# Side-chain changes in a minibinder against MotB

The target was the flagellar motor protein MotB from an unclassified Paraburkholderia, possibly a single domain of it: MVFLITEGKVELSTRCDDMKVVDSFDVLNPIAQGLQKDATGNVLVEGHTDSVPISTAKYVSNWELSSARAGAVVRYLVERGIEPHRLAAIGRADNFPLVAGNDAAARAANRRVAIVVQY

The starting design was a helical minibinder of 73 residues: SRKAEELMVQLFVESLILLKKKAHLLPDDMKEKVENAEREGKEMLESGKYDKEKIEKIGSVVEDSFEFIRKLQ

The two are predicted to dock like this:
Amino acid sequence: MVFLITEGKVELSTRCDDMKVVDSFDVLNPIAQGLQKDATGNVLVEGHTDSVPISTAKYVSNWELSSARAGAVVRYLVERGIEPHRLAAIGRADNFPLVAGNDAAARAANRRVAIVVQY
Amino acid sequence: SRKAEELMVQLFVESLILLKKKAHLLPDDMKEKVENAEREGKEMLESGKYDKEKIEKIGSVVEDSFEFIRKLQ
């Protein structure tokens, strides 16, 4: 899980294994608890992939995979009591890497869901 | 922004509470770091005084601890 603070927003990300939507919802429980206590920010859920192109029956491209990652996390946050009007699900494909490069370490870091709270 | 720092510390504290419940999966030195980080995070929330460097250090404890547990599974 990676944390970034920038002016006017908070970003948290958690890794996803290759082709998986979400590895574990356990790490999302504390995030949901904190978001319930701070009801003022918009919550953008961004799905990301590594740079490896995909085309499967379930996911035609990294756009579909990243969108599915975001959607699964949004559904989970709603189930945990986050107001739906705060939430957006965004698929980014491989266009916004956290770590530059195409080695195994960079790919692992980039397979993630980011939760961006904007004020 | 004060709201952004407050939210981040709130999220870290909730994560550290979860990590404390999973302390049996952590080496003793990581357990101690988790306990110290939770205390420091709660102090910032109580005082309303936020220190970016302390926030980043607490974040590293959270990241390292979840990464360790992830590798066990």

The site on MotB combined a helix, running through Asp26, Val27, Pro30, Ile31, Gly34 and Lys37, with strands bearing Phe3, Ile5, Val10 and Val117. Met1, Asp38 and Tyr119 lay in adjoining loops. The binder covered this surface with its first helix and part of its third. All structures and binding effects described here were computed, and none has been checked by experiment.

## K3Y

Lys3, near the start of the binder's first helix, rested against the target's Tyr119. Replacing it with tyrosine was predicted to impair binding. The mutant could not be placed reliably, so the cause was uncertain, although a positive, flexible side chain may suit that aromatic ring better than a second ring does.

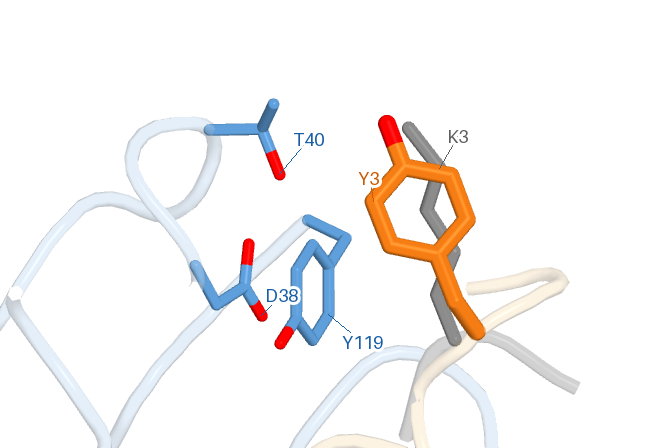
K3Y overlaid on the earlier pose, with the old side chain gray, the new one orange and the target's Asp38, Thr40 and Tyr119 blue. Only one of the repeated predictions is pictured each time, with dashes for its possible hydrogen bonds; the discussion ignores those that don't recur across predictions.

## K3M

Methionine offered a flexible but uncharged replacement for the same lysine beside the target's Tyr119. This change was expected to reduce affinity, again without a trustworthy pose. Both substitutions removed a positive charge, hinting that it mattered, and Lys3 stayed.

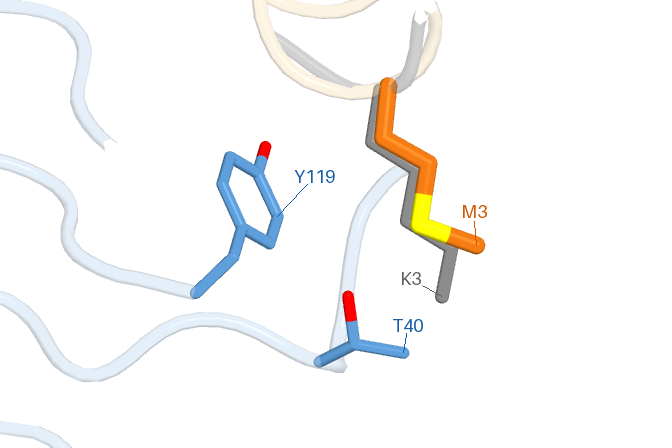
K3M overlaid on the earlier pose, near the target's Thr40 and Tyr119.

## Q10R

Two turns along the first helix, the binder's Gln10 lay against the target's Lys37. Arginine here was predicted to improve binding. It kept that contact and also reached the target's Gly34. Since arginine and lysine are both positive, the benefit probably came from a longer side chain covering more of the target helix. This mutant became the best design so far.

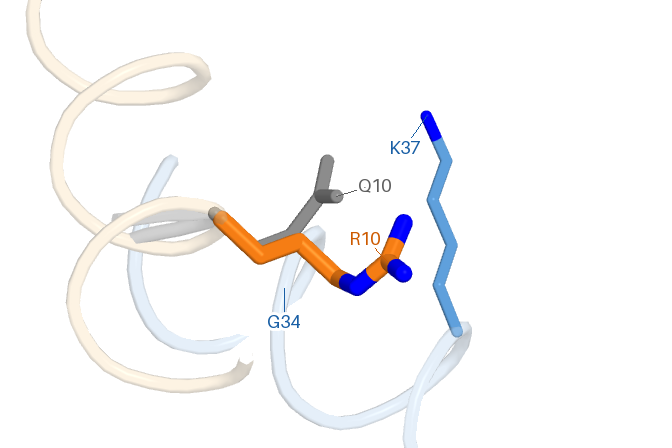
Q10R with the target's Gly34 and Lys37.

## S15E

The binder's small, polar Ser15, midway along the first helix, touched the target's Pro30. A change to glutamate was predicted to be severely damaging. No dependable pose emerged, but a carboxylate would plausibly lose water without finding a partner in these largely nonpolar surroundings.

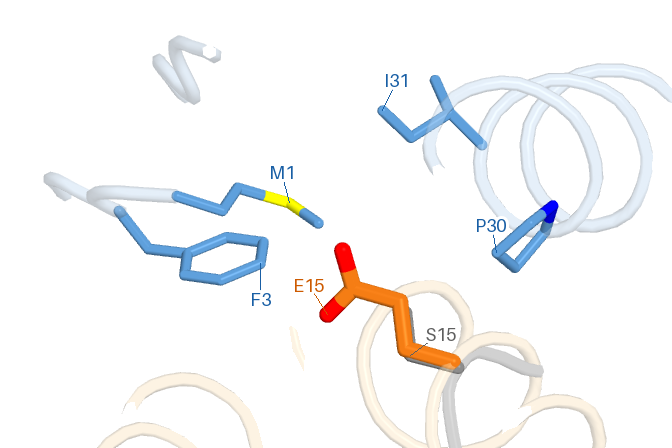
S15E overlaid on the earlier pose, among the target's Met1, Phe3, Pro30 and Ile31.

## S15R

Arginine brought the opposite charge to the place where Ser15 met the target's Pro30. It was expected to reduce affinity sharply, and its placement was also uncertain. Together, the two mutants suggested that this spot accommodated neither charge.

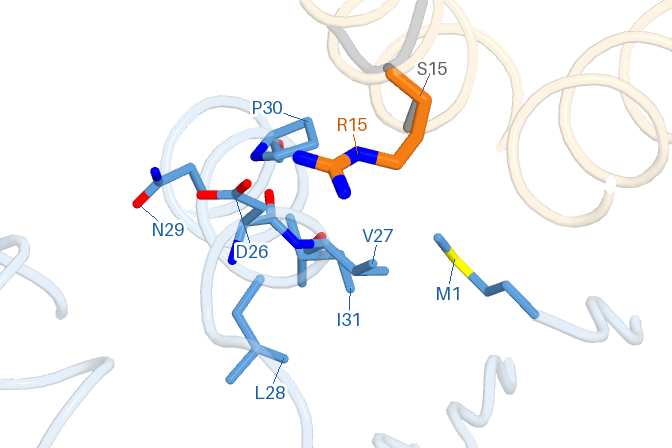
S15R overlaid on the earlier pose, near the target's Met1 and the stretch from Asp26 to Ile31.

## E63Y

In the binder's third helix, Glu63 lay against the target's Met1 and Phe3. Exchanging it for tyrosine was predicted to impair binding. An aromatic ring might seem suited to such neighbors, but the model gave no reliable arrangement to explain the loss.

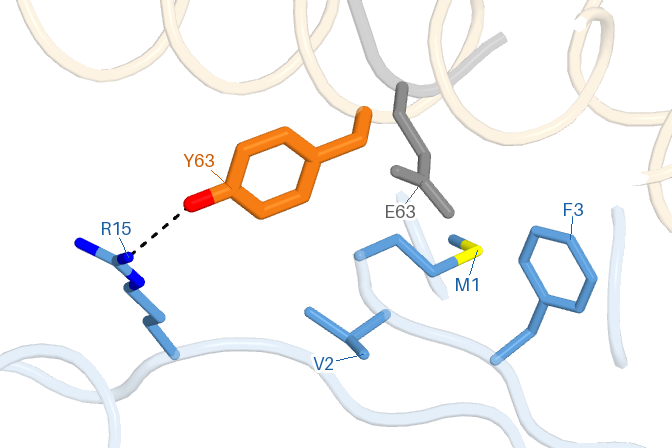
E63Y beside the target's Met1, Val2, Phe3 and Arg15.

## K22V/E63Q

This mutant neutralized two binder residues: Lys22, which formed a salt bridge with the target's Asp26, and Glu63, next to the target's Met1 and Phe3. The pair was predicted to be highly damaging, and the pose was unresolved. Valine cannot form the salt bridge, a plausible cost, but the two changes could not be judged separately.

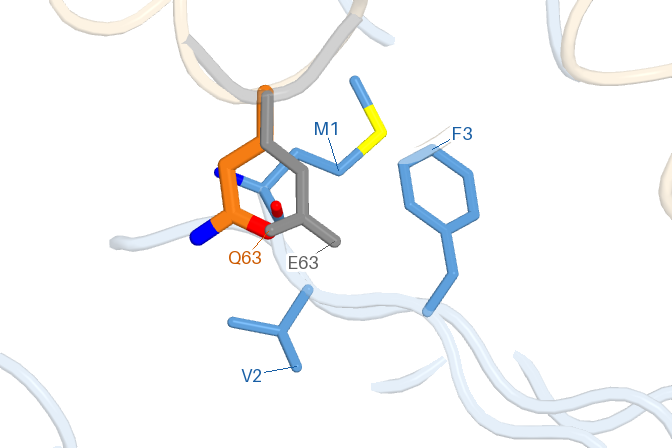
E63Q from K22V/E63Q, overlaid on the earlier pose near the target's Met1, Val2 and Phe3.

## S15L

The binder's Ser15, in contact with the target's Pro30, was next changed to leucine. This was predicted to improve binding greatly. Leu15 bridged the target's Met1, Phe3 and Pro30. The binder's Leu18 also gained contacts with the target's Asp26 and Val27, while its Leu11 lost touch with the target's Leu12.

Leucine probably filled a hydrophobic hollow that serine had left partly empty, which would also explain the poor showing of the charged residues. S15L joined Q10R in the best design so far.

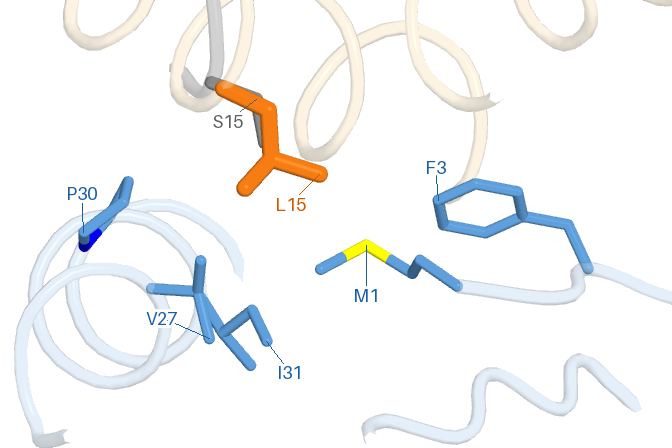
S15L among the target's Met1, Phe3, Val27, Pro30 and Ile31.

## L7A/E14R

The binder's Leu7 nestled among the target's Val10, Leu35, Asp38, Val117 and Tyr119. Its Glu14 touched the target's Pro30 and Gln33 and formed a salt bridge with Lys37. Changing them to alanine and arginine was expected to reduce affinity drastically. No pose was credible, and either an emptied pocket or a reversed charge could have been responsible.

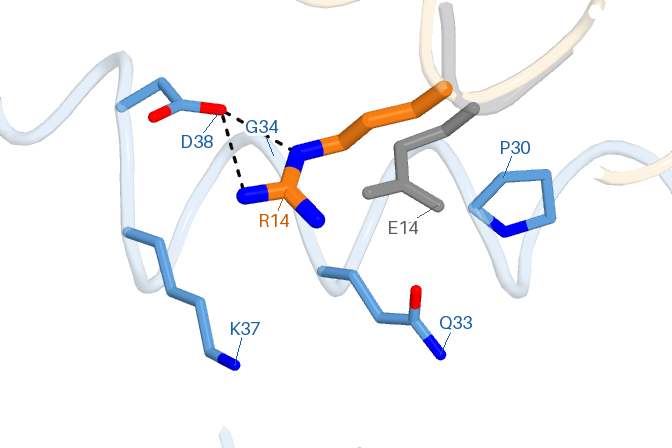
E14R from L7A/E14R, with the target's Pro30, Gln33, Gly34, Lys37 and Asp38.

## L7F

Phenylalanine put a larger hydrophobic side chain into the pocket that Leu7 occupied between the target's helix and strands. It was predicted to impair binding severely. The ring kept most of leucine's partners, exchanging Tyr119 for Gly34, but the binder's Arg10 lost the target's Gly34 and Lys37, and its Leu11 lost Gly34.

New contacts from the binder's Ala4 to the target's Tyr119, and from its Leu11 to the target's Pro30, apparently did not compensate. The ring may have fitted only by disturbing its neighbors.

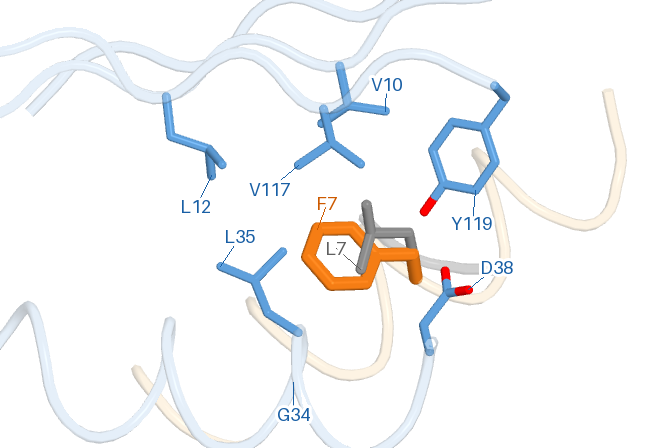
L7F among the target's Val10, Leu12, Gly34, Leu35, Asp38, Val117 and Tyr119.

## E5R/G59K

The binder's Glu5, in the first helix, had no stable partner, and its Gly59, in the third, only grazed the target's Phe3. Arginine and lysine at these positions were predicted to be tolerated, leaving binding about unchanged. The binder adopted a different pose, with Arg5 brushing the target's Asp23, Asp26 and Val27 and Lys59 making no lasting contact. Neither change was kept.

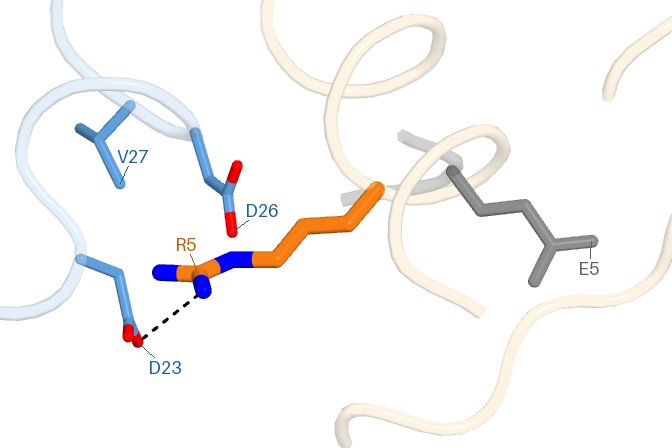
E5R from E5R/G59K near the target's Asp23, Asp26 and Val27, with the old binder overlaid on the new pose.

## E6R/D64N

Two acidic binder residues, Glu6 in the first helix and Asp64 in the third, made no persistent contact with MotB. Changing them to arginine and asparagine was expected to enhance affinity. Arg6 formed a salt bridge with the target's Asp38, while Asn64 remained without a partner. The new charge pair offered a likely explanation, though neither change was tested alone. Both entered the best design so far.

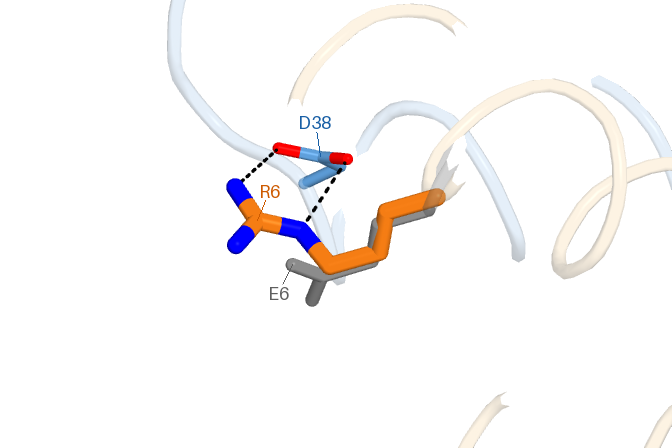
E6R from E6R/D64N, with the target's Asp38.

## F12M/K22H

In the first helix, the binder's Phe12 lay against the target's Phe3, and its Lys22 paired with the target's Asp26. Substituting methionine and histidine was predicted to be very damaging. Met12 still touched the target's Phe3, but the pose changed, and His22 hydrogen-bonded to the target's Asp38 instead. Losing the aromatic pairing, the salt bridge or both may have unsettled the original arrangement.

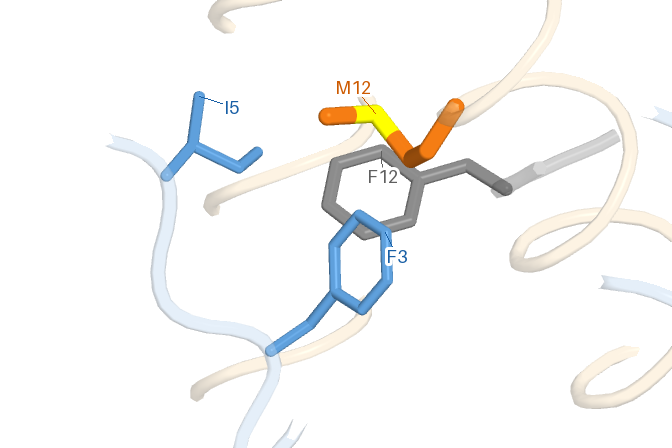
F12M from F12M/K22H, with the target's Phe3 and Ile5.

## F12W/E63R

Tryptophan and arginine replaced two binder residues that touched the target's Phe3. One was Phe12, and the other was Glu63, which by now hydrogen-bonded to the Phe3 backbone as well as contacting Met1. The mutant was predicted to impair binding. Trp12 found no stable contact, Arg63 merely skimmed the target's Val2, and the binder's Val62 lost the target's Phe3. Weaker coverage of that ring probably explained the result, with each change's share unknown.

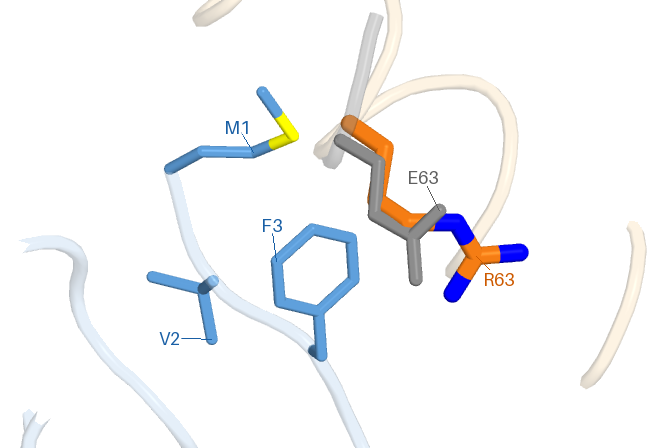
E63R from F12W/E63R, with the target's Met1, Val2 and Phe3.

## R6I/L7V

Isoleucine replaced the binder's Arg6, the salt-bridge partner of the target's Asp38, and valine replaced the pocket-filling Leu7. A large reduction in affinity was expected. Ile6 made no lasting contact, and Val7 retained only the target's Asp38 and Tyr119, although the binder's Leu11 picked up the target's Leu35. The lost charge pair and underfilled pocket could both have contributed, as could the modest helix preference of β-branched residues.

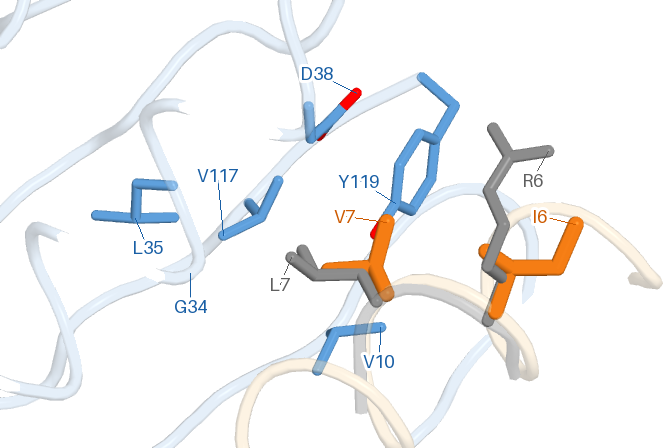
R6I/L7V near the target's Val10, Gly34, Leu35, Asp38, Val117 and Tyr119.

## F12L

Leucine kept binder position 12 hydrophobic while removing the ring that met the target's Phe3. This change was predicted to impair binding. The binder settled differently, with its Leu12 against the target's Leu4. The aromatic contact may have helped hold the original pose.

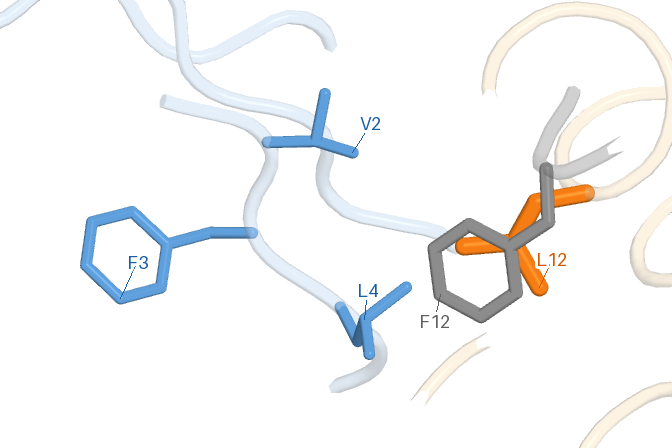
F12L with the target's Val2, Phe3 and Leu4.

## E38Y

Glu38, in the binder's second helix, had no regular contact with the target. Tyrosine there was expected to reduce affinity. It found no stable partner either, yet the pose changed. The contacts did not explain this outcome.

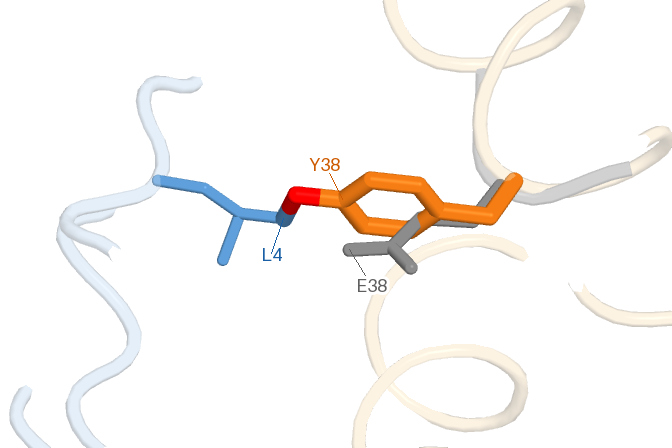
E38Y and the target's Leu4, with the old binder overlaid on the new pose.

## A4S/F12L

The binder's Ala4 lightly touched the target's Ile5, Lys9, Val10 and Tyr119. Its change to serine was combined with leucine in place of Phe12, the partner of the target's Phe3. The pair was predicted to be tolerated, with no clear gain or loss. Ser4 also grazed the target's Thr6 and Gly8, and the binder's Leu12 stayed on the target's Phe3. Serine may have offset the cost of F12L, but such faint contacts did not show how. The pair was not carried forward.

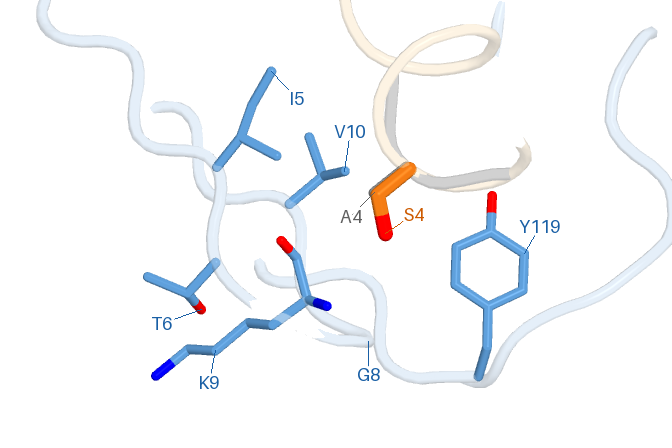
A4S from A4S/F12L, near the target's Ile5, Thr6, Gly8, Lys9, Val10 and Tyr119.

## E14R

Here arginine alone replaced the binder's Glu14, which lay along the target's Pro30 and Gln33 and paired with Lys37. The change was predicted to impair binding strongly. Arg14 gained a contact with the target's Gly34, a hydrogen bond to Gln33 and a salt bridge with Asp38, but sat close to the like-charged Lys37.

The binder's Arg10 also paired with the target's Asp38 and left Gly34, while its Leu7 traded the target's Leu35 and Tyr119 for Ala39. Repulsion and disturbed packing probably outweighed the new polar contacts.

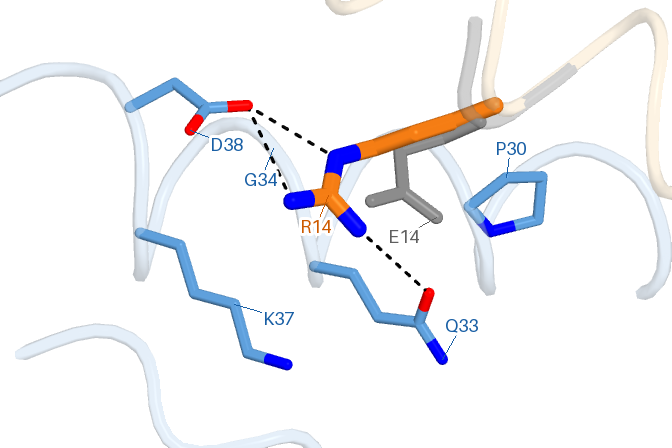
E14R with the target's Pro30, Gln33, Gly34, Lys37 and Asp38.

## The resulting design

The best design overall carried E6R/Q10R/S15L/D64N: SRKAERLMVRLFVELLILLKKKAHLLPDDMKEKVENAEREGKEMLESGKYDKEKIEKIGSVVENSFEFIRKLQ

It was predicted to bind much better than the starting design, and its interface was modeled with confidence.

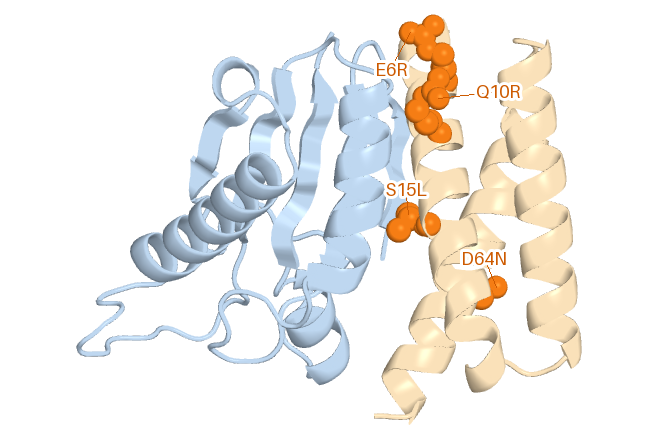
The final complex, with the target pale blue, the binder pale orange and the side chains that differ from the start as orange spheres.

## What MotB wants from a binder

The predictions favored a well-fitted hydrophobic stripe along the binder's first helix. Leucine suited position 7, in the pocket around the target's Val10, Leu35 and Val117, and position 15, against the target's Met1, Phe3 and Pro30. The binder's Met8, Leu11 and Leu18 completed the stripe. Its Phe12, Val62 and Glu63 gathered around the target's Phe3, and its Phe66 covered the target's Met1 and Val27.

Along the edges, the models favored complementary charges: binder Arg6, Glu14 and Lys22 opposite target Asp38, Lys37 and Asp26, respectively. They also preferred binder Lys3 beside the target's Tyr119 and binder Arg10 over the target's Gly34 and Lys37.

The predictions argued against a charge at binder position 15, a positive residue at 14 and an aromatic ring at 7. Shrinking Leu7 or replacing Lys22 also looked unfavorable, although these were tried only alongside other changes, and no replacement for Phe12 or Glu63 brought a predicted gain.